The target is a putative pterin-4-alpha-carbinolamine dehydratase from unclassified Chloroflexota.

Target sequence: MPLLTNEEIAQRLITLPGWEVREGLLTKTFTLRSFAHGVLFIGAIAQLAEAANHHPDLGLRGYNRVTVSLSTHSEGGLTQKDFDLAAQIESLPHKKAKEAA

Starting antibody Fv, numbered sequentially along each chain: VH: EVQLVESGGALVQPGRSLRLSCAASGFKFDKSAMHWVRQAPGKGLEWVSGISGKGQYTGYADSVKGRFTISRDNAKNSLYLQVNSLRAEDTALYYCVKGSPRLRRRIYSFRLFAYWGQGTLVTVSS VL: DIVMTQFPLSLPVTPGEPASISCRSSQSLLIFPGLHRLDWYLQKPGQSPQLLIYLANHKPSGVPDRFSGSGSGTDFTLKISRVEAEDVGVYYCMQSFMPTTFGQGTRLEIK

A model of the two together, with the target as the first chain:
């Protein structure tokens, strides 16, 4: 997988709301409605990561905030694999803490 | 329901400029990436430009890079395409296009071009 | 850029018969097993394009059962099991990596 240029990264971020590149990592923090929802969301991401053989950094902080950070370590940057997994994570069911229904 | 209404297309001479607009309603505009796709008369579809929901990320096809600028005004639910230095090959019907709304519980919620407007015609002729 | 090639470009069909449209990409569209960045659109005469198939083989609600998509890697197929008169139009495949690109289109006509 070739490394993406900054222009290619910006194009791919068009369709990934709330994702940004932070310190070279494709990153988003999801605020879930509860601790249990956060843990289940991490579990669902883990299943996607195993299927893709591509593993993000995952953190659960502040009770209900899940941070996902992606890079392609073998290439030393971001590749299409990072953006594909981010897109799959966006497709997972989750409920934000501040949405009424 | 989702509605996308384009405007601003006209007959112009080469080298001139136009500003295309798209009025959007029926969805949370600031949470949706938006795109322009064009179709030359009797020809196929070509993606032209896209912009993220908050406007911080934009992309352009090589054929329009440096000449076209996509922008949005989320307070007015409006998408724009500034088209400069127009050429004959820019003659096309320009569609305003939105991705699908996010679908809960579906791994395939990433539908890039789910809703299309009716288009606004730009004709570049000497 | 990923080049998308469709064939045939013109497809005359008899109503009630099956139809098949092929799409080939210049590089793999696989993102992981069972999932490909390939969409199909139908543009009926005088209308805007409408999404018919996404991710190679997924159908949005409202798309008739006679339409199906298949394929993997670089080779994809749209099938219509029994063509109806309302299926007339131009069919486009599209790869959905950014920047997205379309095939040339396949014009389906009743003969």
């Amino acid at each position: 997988m070739p490394l993406l240029t900054n222009e290619e990264i910006a194009q791919r971020l068009i369709t990934l709301p709330g994702w940004e590149v932070r310190e070279g990592l494709l990153t988003k923090t999801f605020t879930l409605r509860s601790f249990a929802h956060g843990v289940l969301f991490i579990g669902a991401i883990a299943q996607l990561a195993e299927a893709a053989n591509h593993h993000p950094d995952l953190g659960l902080r502040g009770y209900n905030r899940v941070t996902v950070s992606l890079s392609t370590h073998s290439e030393g940057g971001l590749t299409q694999k990072d953006f594909d997994l981010a897109a799959q994570i966006e497709s997972l069911p989750h409920k934000k803490a501040k949405e009424a229904a | 329901e989702v509605q996308l209404v384009e405007s601003g297309g006209a007959l112009v001479q080469p080298g001139r400029s136009l500003r295309l607009s798209c009025a959007a309603s029926g969805f949370k505009f600031d949470k949706s990436a938006m795109h322009w796709v064009r179709q030359a008369p009797g020809k196929g579809l070509e993606w032209v430009s896209g912009i993220s929901g908050k406007g911080q990320y934009t992309g352009y096809a090589d054929s329009v890079k440096g000449r076209f600028t996509i922008s949005r005004d989320n307070a007015k639910n409006s998408l724009y395409l500034q088209v400069n230095s127009l050429r004959a090959e820019d003659t096309a019907l320009y569609y305003c296009v939105k991705g699908s709304p996010r679908l809960r519980r579906r791994i395939y919620s990433f539908r890039l071009f789910a809703y299309w407007g009716q288009g606004t015609l730009v004709t570049v002729s000497s | 850029d990923i080049v998308m090639t469709q064939f045939p470009l013109s497809l005359p069909v008899t109503p009630g018969e099956p139809a098949s449209i092929s799409c080939r990409s210049s590089q793999s569209l696989l993102i992981f097993p069972g999932l490909h960045r390939l969409d199909w659109y139908l543009q009926k005469p005088g209308q805007s394009p409408q999404l018919l198939i996404y991710l190679a083989n997924h159908k949005p609600s409202g798309v008739p059962d006679r339409f199906s998509g298949s394929g993997s890697g670089t080779d994809f197929t749209l099938k219509i099991s029994r063509v109806e008169a309302e299926d007339v139009g131009v069919y486009y495949c599209m790869q959905s990596f950014m920047p997205t690109t379309f095939g040339q289109g396949t014009r389906l006509e009743i003969k």

All structures and binding outcomes here are computed predictions rather than measurements.

## Step 1: G53T+I31L

Heavy-chain G53T and light-chain I31L are built into the starting sequence, and the variant is predicted to be a much stronger binder. In CDR-L1, Ile31 rests only on the target's Asp84. Leu31, branching farther from its backbone, also reaches Ala87 and Gln88 and forms a backbone hydrogen bond to Gln88. Thr53 in CDR-H2 just grazes the target's Pro17. The antibody resettles, bringing heavy-chain Arg106 against Ser91 and light-chain Phe97 off Gln80. Leucine looks like the larger contributor, though neither swap is tested alone. This variant becomes the parent sequence.

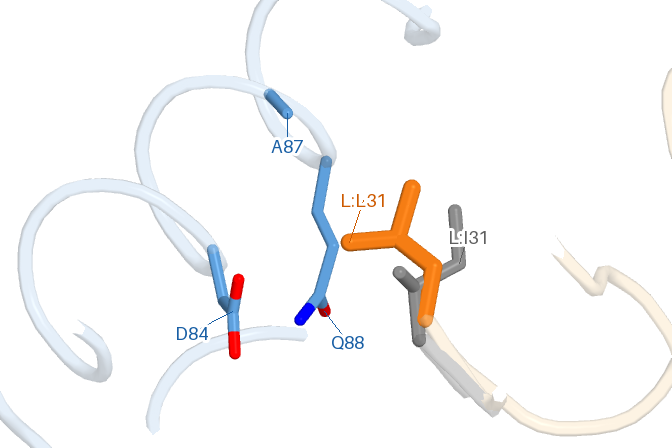
Light-chain I31L beside target Asp84, Ala87 and Gln88, with the old side chain gray, the new one orange and target residues blue. These views use one predicted model apiece and draw its polar contacts as dashes; some don't hold up in repeat predictions, and the text doesn't count them.

## Step 2: A33I+R106T

The heavy-chain A33I+R106T variant is expected to bind about as strongly as the parent sequence. Ile33 in CDR-H1 covers the target's Ile14 and Thr15, where alanine only brushes Ile14. In CDR-H3, the short Thr106 gives up arginine's reach across Ser91, Leu92 and Pro93, keeping only a faint touch on Pro93. Gain and loss may cancel, and neither swap is kept.

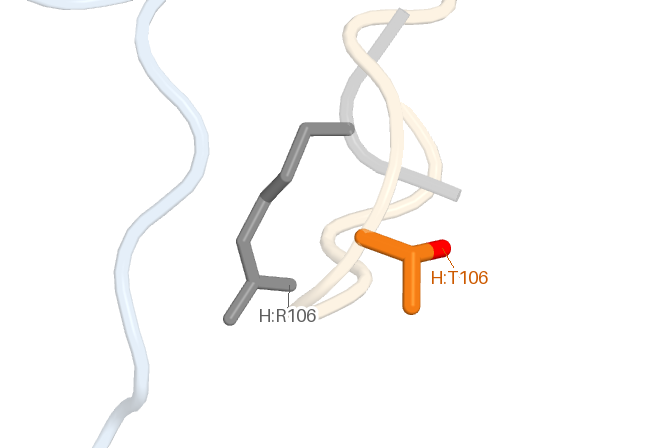
Heavy-chain R106T, with no target residue close enough to be drawn.

## Step 3: R106G+L112A

Heavy-chain R106G+L112A is computed to bind less favorably than the parent sequence. Gly106 merely skims the target's Pro93, His94 and Lys96, while Ala112 loses leucine's contact with Thr15. Trimming both CDR-H3 side chains likely leaves too little surface against the target. The parent sequence stays.

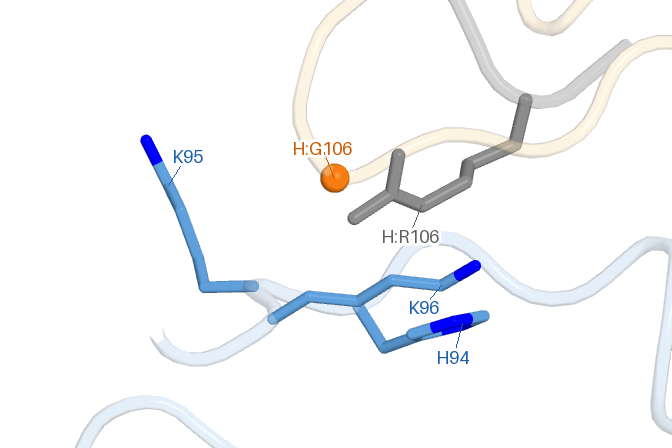
Heavy-chain R106G near target His94, Lys95 and Lys96.

## Step 4: T58G+P99Y

Heavy-chain T58G and light-chain P99Y give a far weaker predicted binder, with no reliable docked structure, and are dropped. In the parent sequence, Thr58 lightly meets the target's Ala10, Gln11 and Ile14, and Pro99 in CDR-L3 sits against Gln11. Tyrosine may crowd that helix, and losing proline may loosen the loop, but either swap could be responsible.

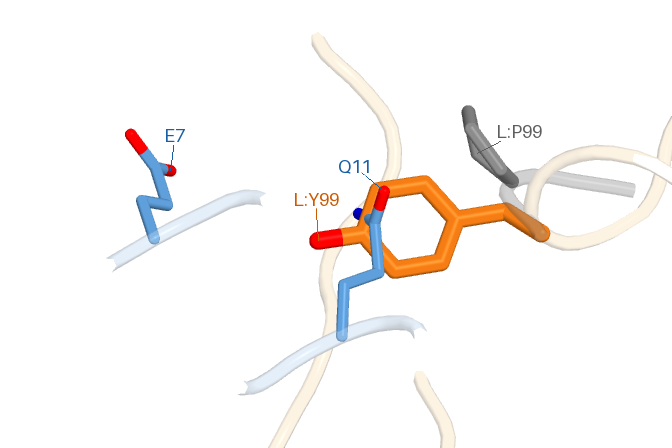
Light-chain P99Y laid onto the parent pose near target Glu7 and Gln11.

## Step 5: G59Y+F110L

The heavy-chain G59Y+F110L variant is expected to bind much less strongly, and the parent sequence stands. No dependable complex emerges. Gly59 lies close to the target's Gln11 and Ile14, where a tyrosine ring may not fit. Leucine also removes the aromatic face that Phe110 presents to Ala87 and Ser91.

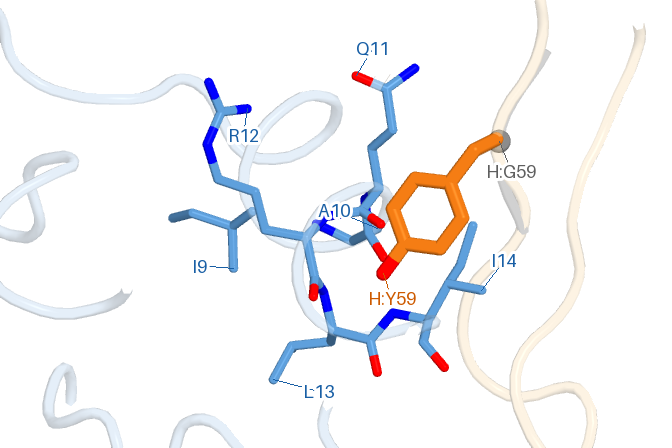
Heavy-chain G59Y laid onto the parent pose beside target residues Ile9 through Ile14.

## Step 6: A33N+I107R

Heavy-chain A33N+I107R is computed to bind more favorably than the parent sequence. Asn33 turns alanine's slight touch on the target's Ile14 into real packing, while position 107 makes no steady contact as either residue. CDR-H3 rearranges: Phe110 moves from Ala87 and Ser91 to Thr15, and Tyr108 takes over Ser91 from Arg106. A modest increase in size at position 33 may help, although arginine could act indirectly. Both swaps are carried forward.

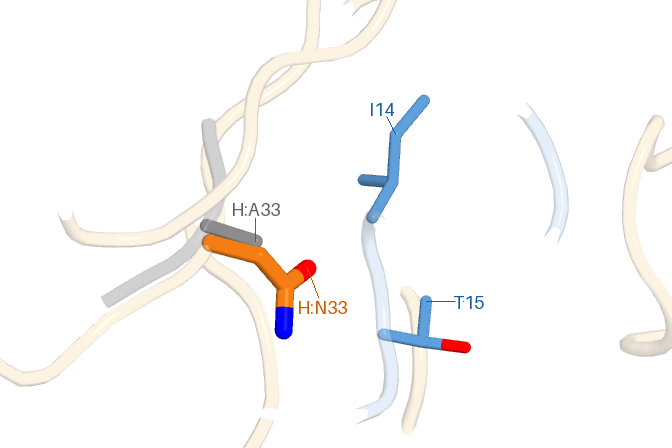
Heavy-chain A33N beside target Ile14 and Thr15.

## Step 7: P101Q+L103I

With heavy-chain P101Q+L103I added to the parent sequence, the variant is the stronger predicted binder. Neither original CDR-H3 residue holds a steady contact. Gln101 now hydrogen-bonds to the backbone of the target's Thr15, using an amide that proline lacks, and Ile103 settles against Ser91 and Pro93. The pair plausibly helps by anchoring the loop near the ends of both target helices. This is the new parent sequence.

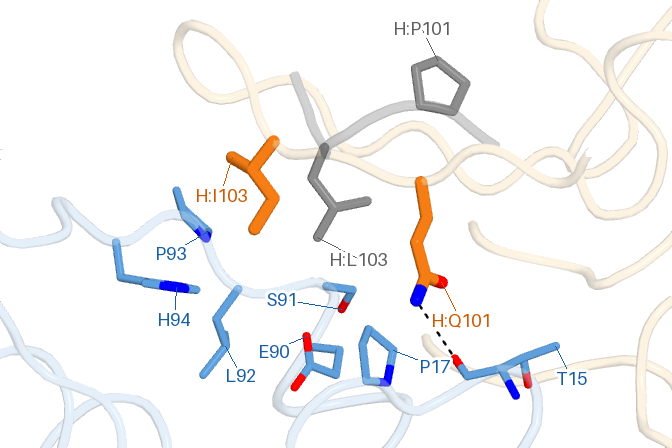
Heavy-chain P101Q and L103I near target Thr15, Pro17, Ser91 and Pro93.

## Step 8: Y108R+M98L

The variant with heavy-chain Y108R and light-chain M98L is predicted to bind far less strongly. Tyr108 lies against the target's Glu90 and Ser91, but arginine finds no steady partner, despite its charge being opposite to the glutamate's. In CDR-L3, Leu98 keeps Gln11 and gains Ile14 but loses methionine's contacts with Arg12 and Thr15. A flat ring and a flexible, unbranched chain seem better fits here, so Tyr108 and Met98 stay.

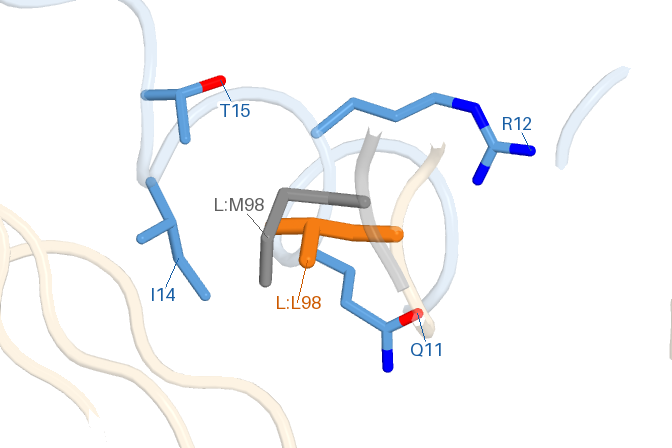
Light-chain M98L beside target Gln11, Arg12, Ile14 and Thr15.

## Step 9: F110M+P99R

Heavy-chain F110M with light-chain P99R is computed to bind far less favorably than the parent sequence and yields no trustworthy pose. The swaps remove the phenylalanine ring from the target's Thr15 and the proline from Gln11. Both positions have now fared poorly with different replacements, hinting that their shapes matter. Neither swap is adopted.

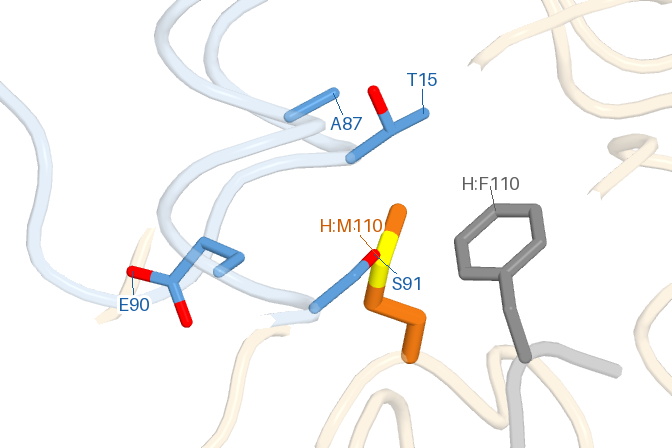
Heavy-chain F110M with target Thr15, Ala87, Glu90 and Ser91.

## Step 10: T58R+R37L

Built from the parent sequence, heavy-chain T58R with light-chain R37L is a far weaker predicted binder and is set aside. It cannot be placed reliably on the target. Thr58 only skirts Ala10, Gln11 and Ile14, and Arg37 in CDR-L1 only skirts Ala87. Such light contacts do not explain the size of the drop, though these residues might support their loops.

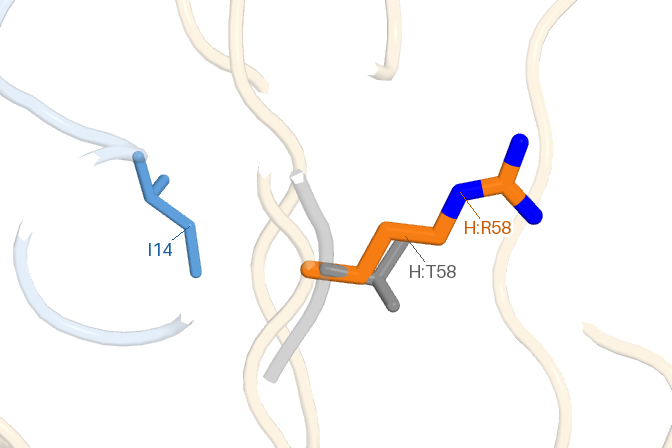
Heavy-chain T58R laid onto the parent pose near target Ile14.

## Step 11: I51L+F97M

The variant carrying heavy-chain I51L and light-chain F97M is expected to bind less strongly, so the parent sequence remains. Position 51 grazes the target's Ile14 either way, and Met97 trades a faint touch on Asp84 for packing against Gln80. In the heavy chain, Arg102 gains a salt bridge to Glu90 and Tyr108 a hydrogen bond to Thr15's backbone, but Tyr108 leaves Ser91 and Phe110 leaves Thr15. Those losses may outweigh the additions.

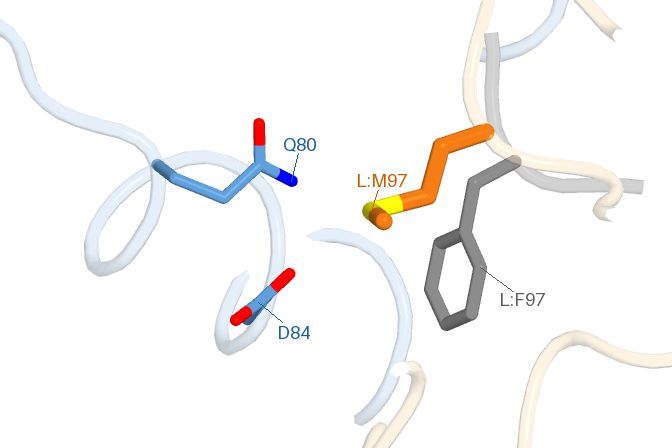
Light-chain F97M near target Gln80 and Asp84.

## Step 12: S52T+Y108S

Modelled against the parent sequence, heavy-chain S52T+Y108S binds far less favorably. Thr52 adds the target's Leu13 to serine's contact with Ile14, but Ser108 loses tyrosine's hold on Glu90 and Ser91. The antibody repositions, gaining hydrogen bonds to the target's backbone while heavy-chain Phe110 parts from Thr15 and light-chain Pro99 from Gln11. The new bonds apparently cannot replace the lost packing, and the swaps are discarded.

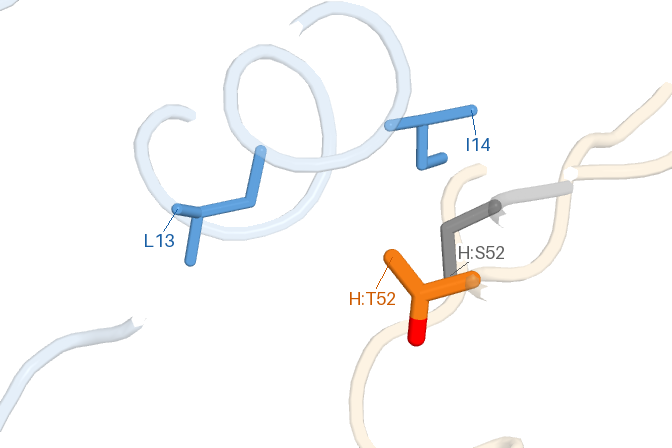
Heavy-chain S52T beside target Leu13 and Ile14.

## Step 13: N33F+L31S

Heavy-chain N33F with light-chain L31S makes a much weaker predicted binder, with no convincing docking. Phenylalanine may be too bulky for asparagine's place against the target's Ile14, and serine probably cannot span Asp84, Ala87 and Gln88 as leucine does. The parent sequence is unchanged.

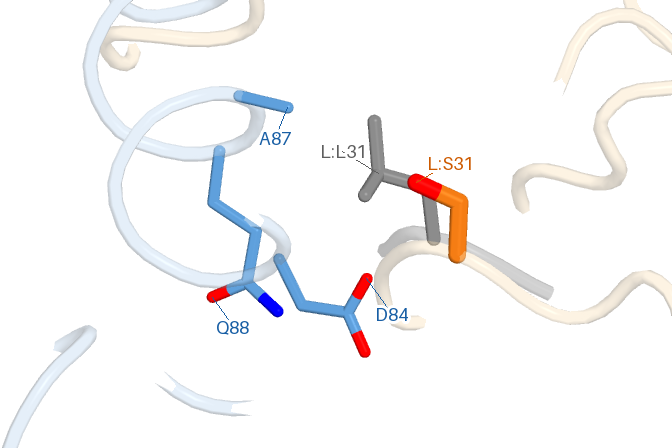
Light-chain L31S laid onto the parent pose beside target Asp84, Ala87 and Gln88.

## Step 14: N33P+Y108K

The heavy-chain N33P+Y108K variant is expected to bind much less strongly and is not kept. Pro33 still meets the target's Ile14, but Lys108, like arginine and serine before it, loses Glu90 and Ser91. Heavy-chain Phe110 also slips off Thr15. The recurring pattern points to the missing tyrosine, although proline may contribute.

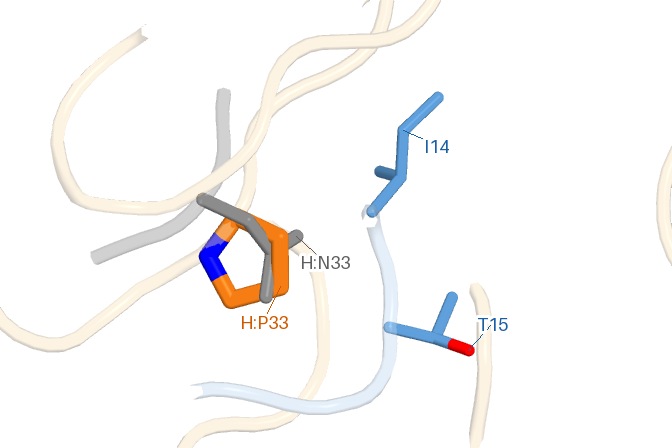
Heavy-chain N33P beside target Ile14 and Thr15.

## Step 15: F110S+M98Q

Heavy-chain F110S with light-chain M98Q is computed to bind far less favorably than the parent sequence. Ser110 loses the target's Thr15. Gln98 retains methionine's contacts with Gln11, Arg12 and Thr15, though it is more polar. Heavy-chain Arg102 pairs with Glu90 but also nears the like-charged Lys28, and light-chain Leu31 leaves Asp84. The lost ring is a likely cause, consistent with the leucine and methionine variants at 110. Both swaps are dropped.

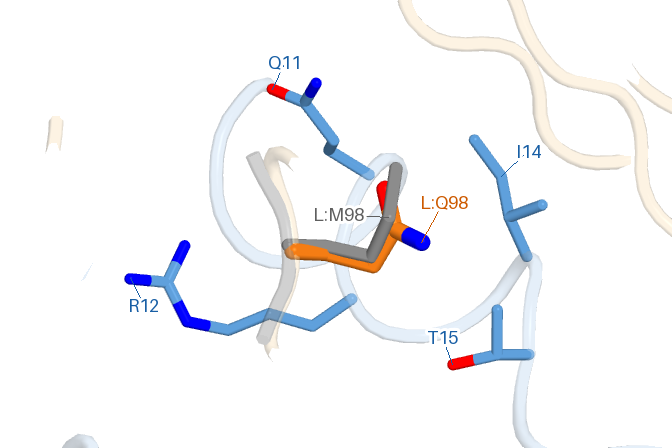
Light-chain M98Q beside target Gln11, Arg12, Ile14 and Thr15.

## Step 16: N33Y+Y57F

Heavy-chain N33Y+Y57F, made from the parent sequence, is a far weaker predicted binder with no credible bound arrangement. Phe57 removes only the hydroxyl from the ring that lies against the target's Ala10 and Leu13. Tyr33 puts a large ring by Ile14, echoing N33F, so crowding is the likelier explanation, though the hydroxyl may matter too. Neither swap is retained.

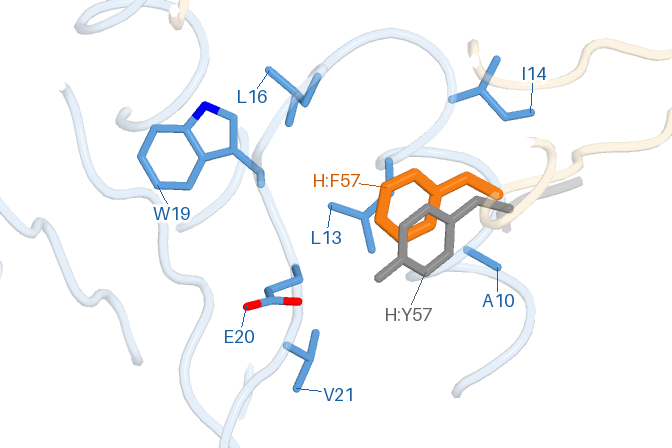
Heavy-chain Y57F laid onto the parent pose near target Ala10, Leu13, Ile14 and Val21.

## What the predictions favor

The best design comes from step 7 and is predicted to bind far more strongly than the start, with a confidently modelled interface. It carries heavy-chain A33N, G53T, P101Q, L103I and I107R, and light-chain I31L.

Final sequence: VH: EVQLVESGGALVQPGRSLRLSCAASGFKFDKSNMHWVRQAPGKGLEWVSGISTKGQYTGYADSVKGRFTISRDNAKNSLYLQVNSLRAEDTALYYCVKGSQRIRRRRYSFRLFAYWGQGTLVTVSS VL: DIVMTQFPLSLPVTPGEPASISCRSSQSLLLFPGLHRLDWYLQKPGQSPQLLIYLANHKPSGVPDRFSGSGSGTDFTLKISRVEAEDVGVYYCMQSFMPTTFGQGTRLEIK

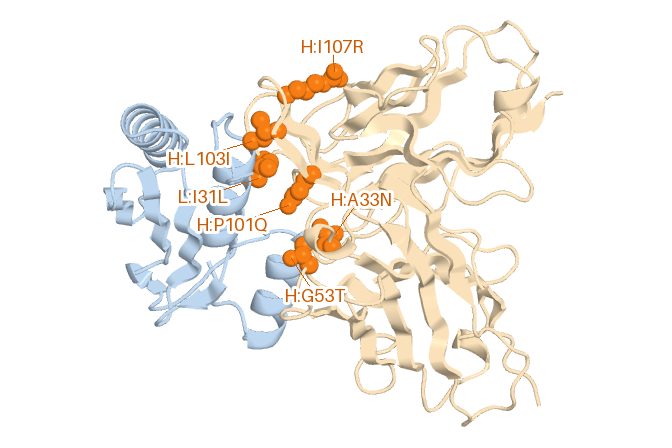
The final complex, with the target pale blue, the antibody pale orange and side chains that differ from the start as orange spheres.

The predictions favor close packing on two target helices, though every swap is paired, so individual preferences remain inferences. Along the helix from Glu7 to Thr15, the heavy chain supplies modest side chains at Ile14 (Asn33, Ser52), aromatic rings at Ala10 and Leu13 (Tyr57) and at Thr15 (Phe110), a hydrogen-bond donor for Thr15's backbone (Gln101) and a positive charge for Glu7 (Lys65). Light-chain Met98 and Pro99 provide flexible and compact nonpolar surfaces around Gln11.

Along the stretch from Asp84 to Pro93, the predictions favor branched hydrophobic side chains at light-chain 31 (leucine) and heavy-chain 103 (isoleucine), and tyrosine's ring at heavy-chain 108. They disfavor aromatic bulk at heavy-chain 33 and 59, loss of the rings at 108 and 110, and replacement of heavy-chain Thr58 or light-chain Met98 and Pro99. They also argue against trading established packing for an extra salt bridge or hydrogen bond.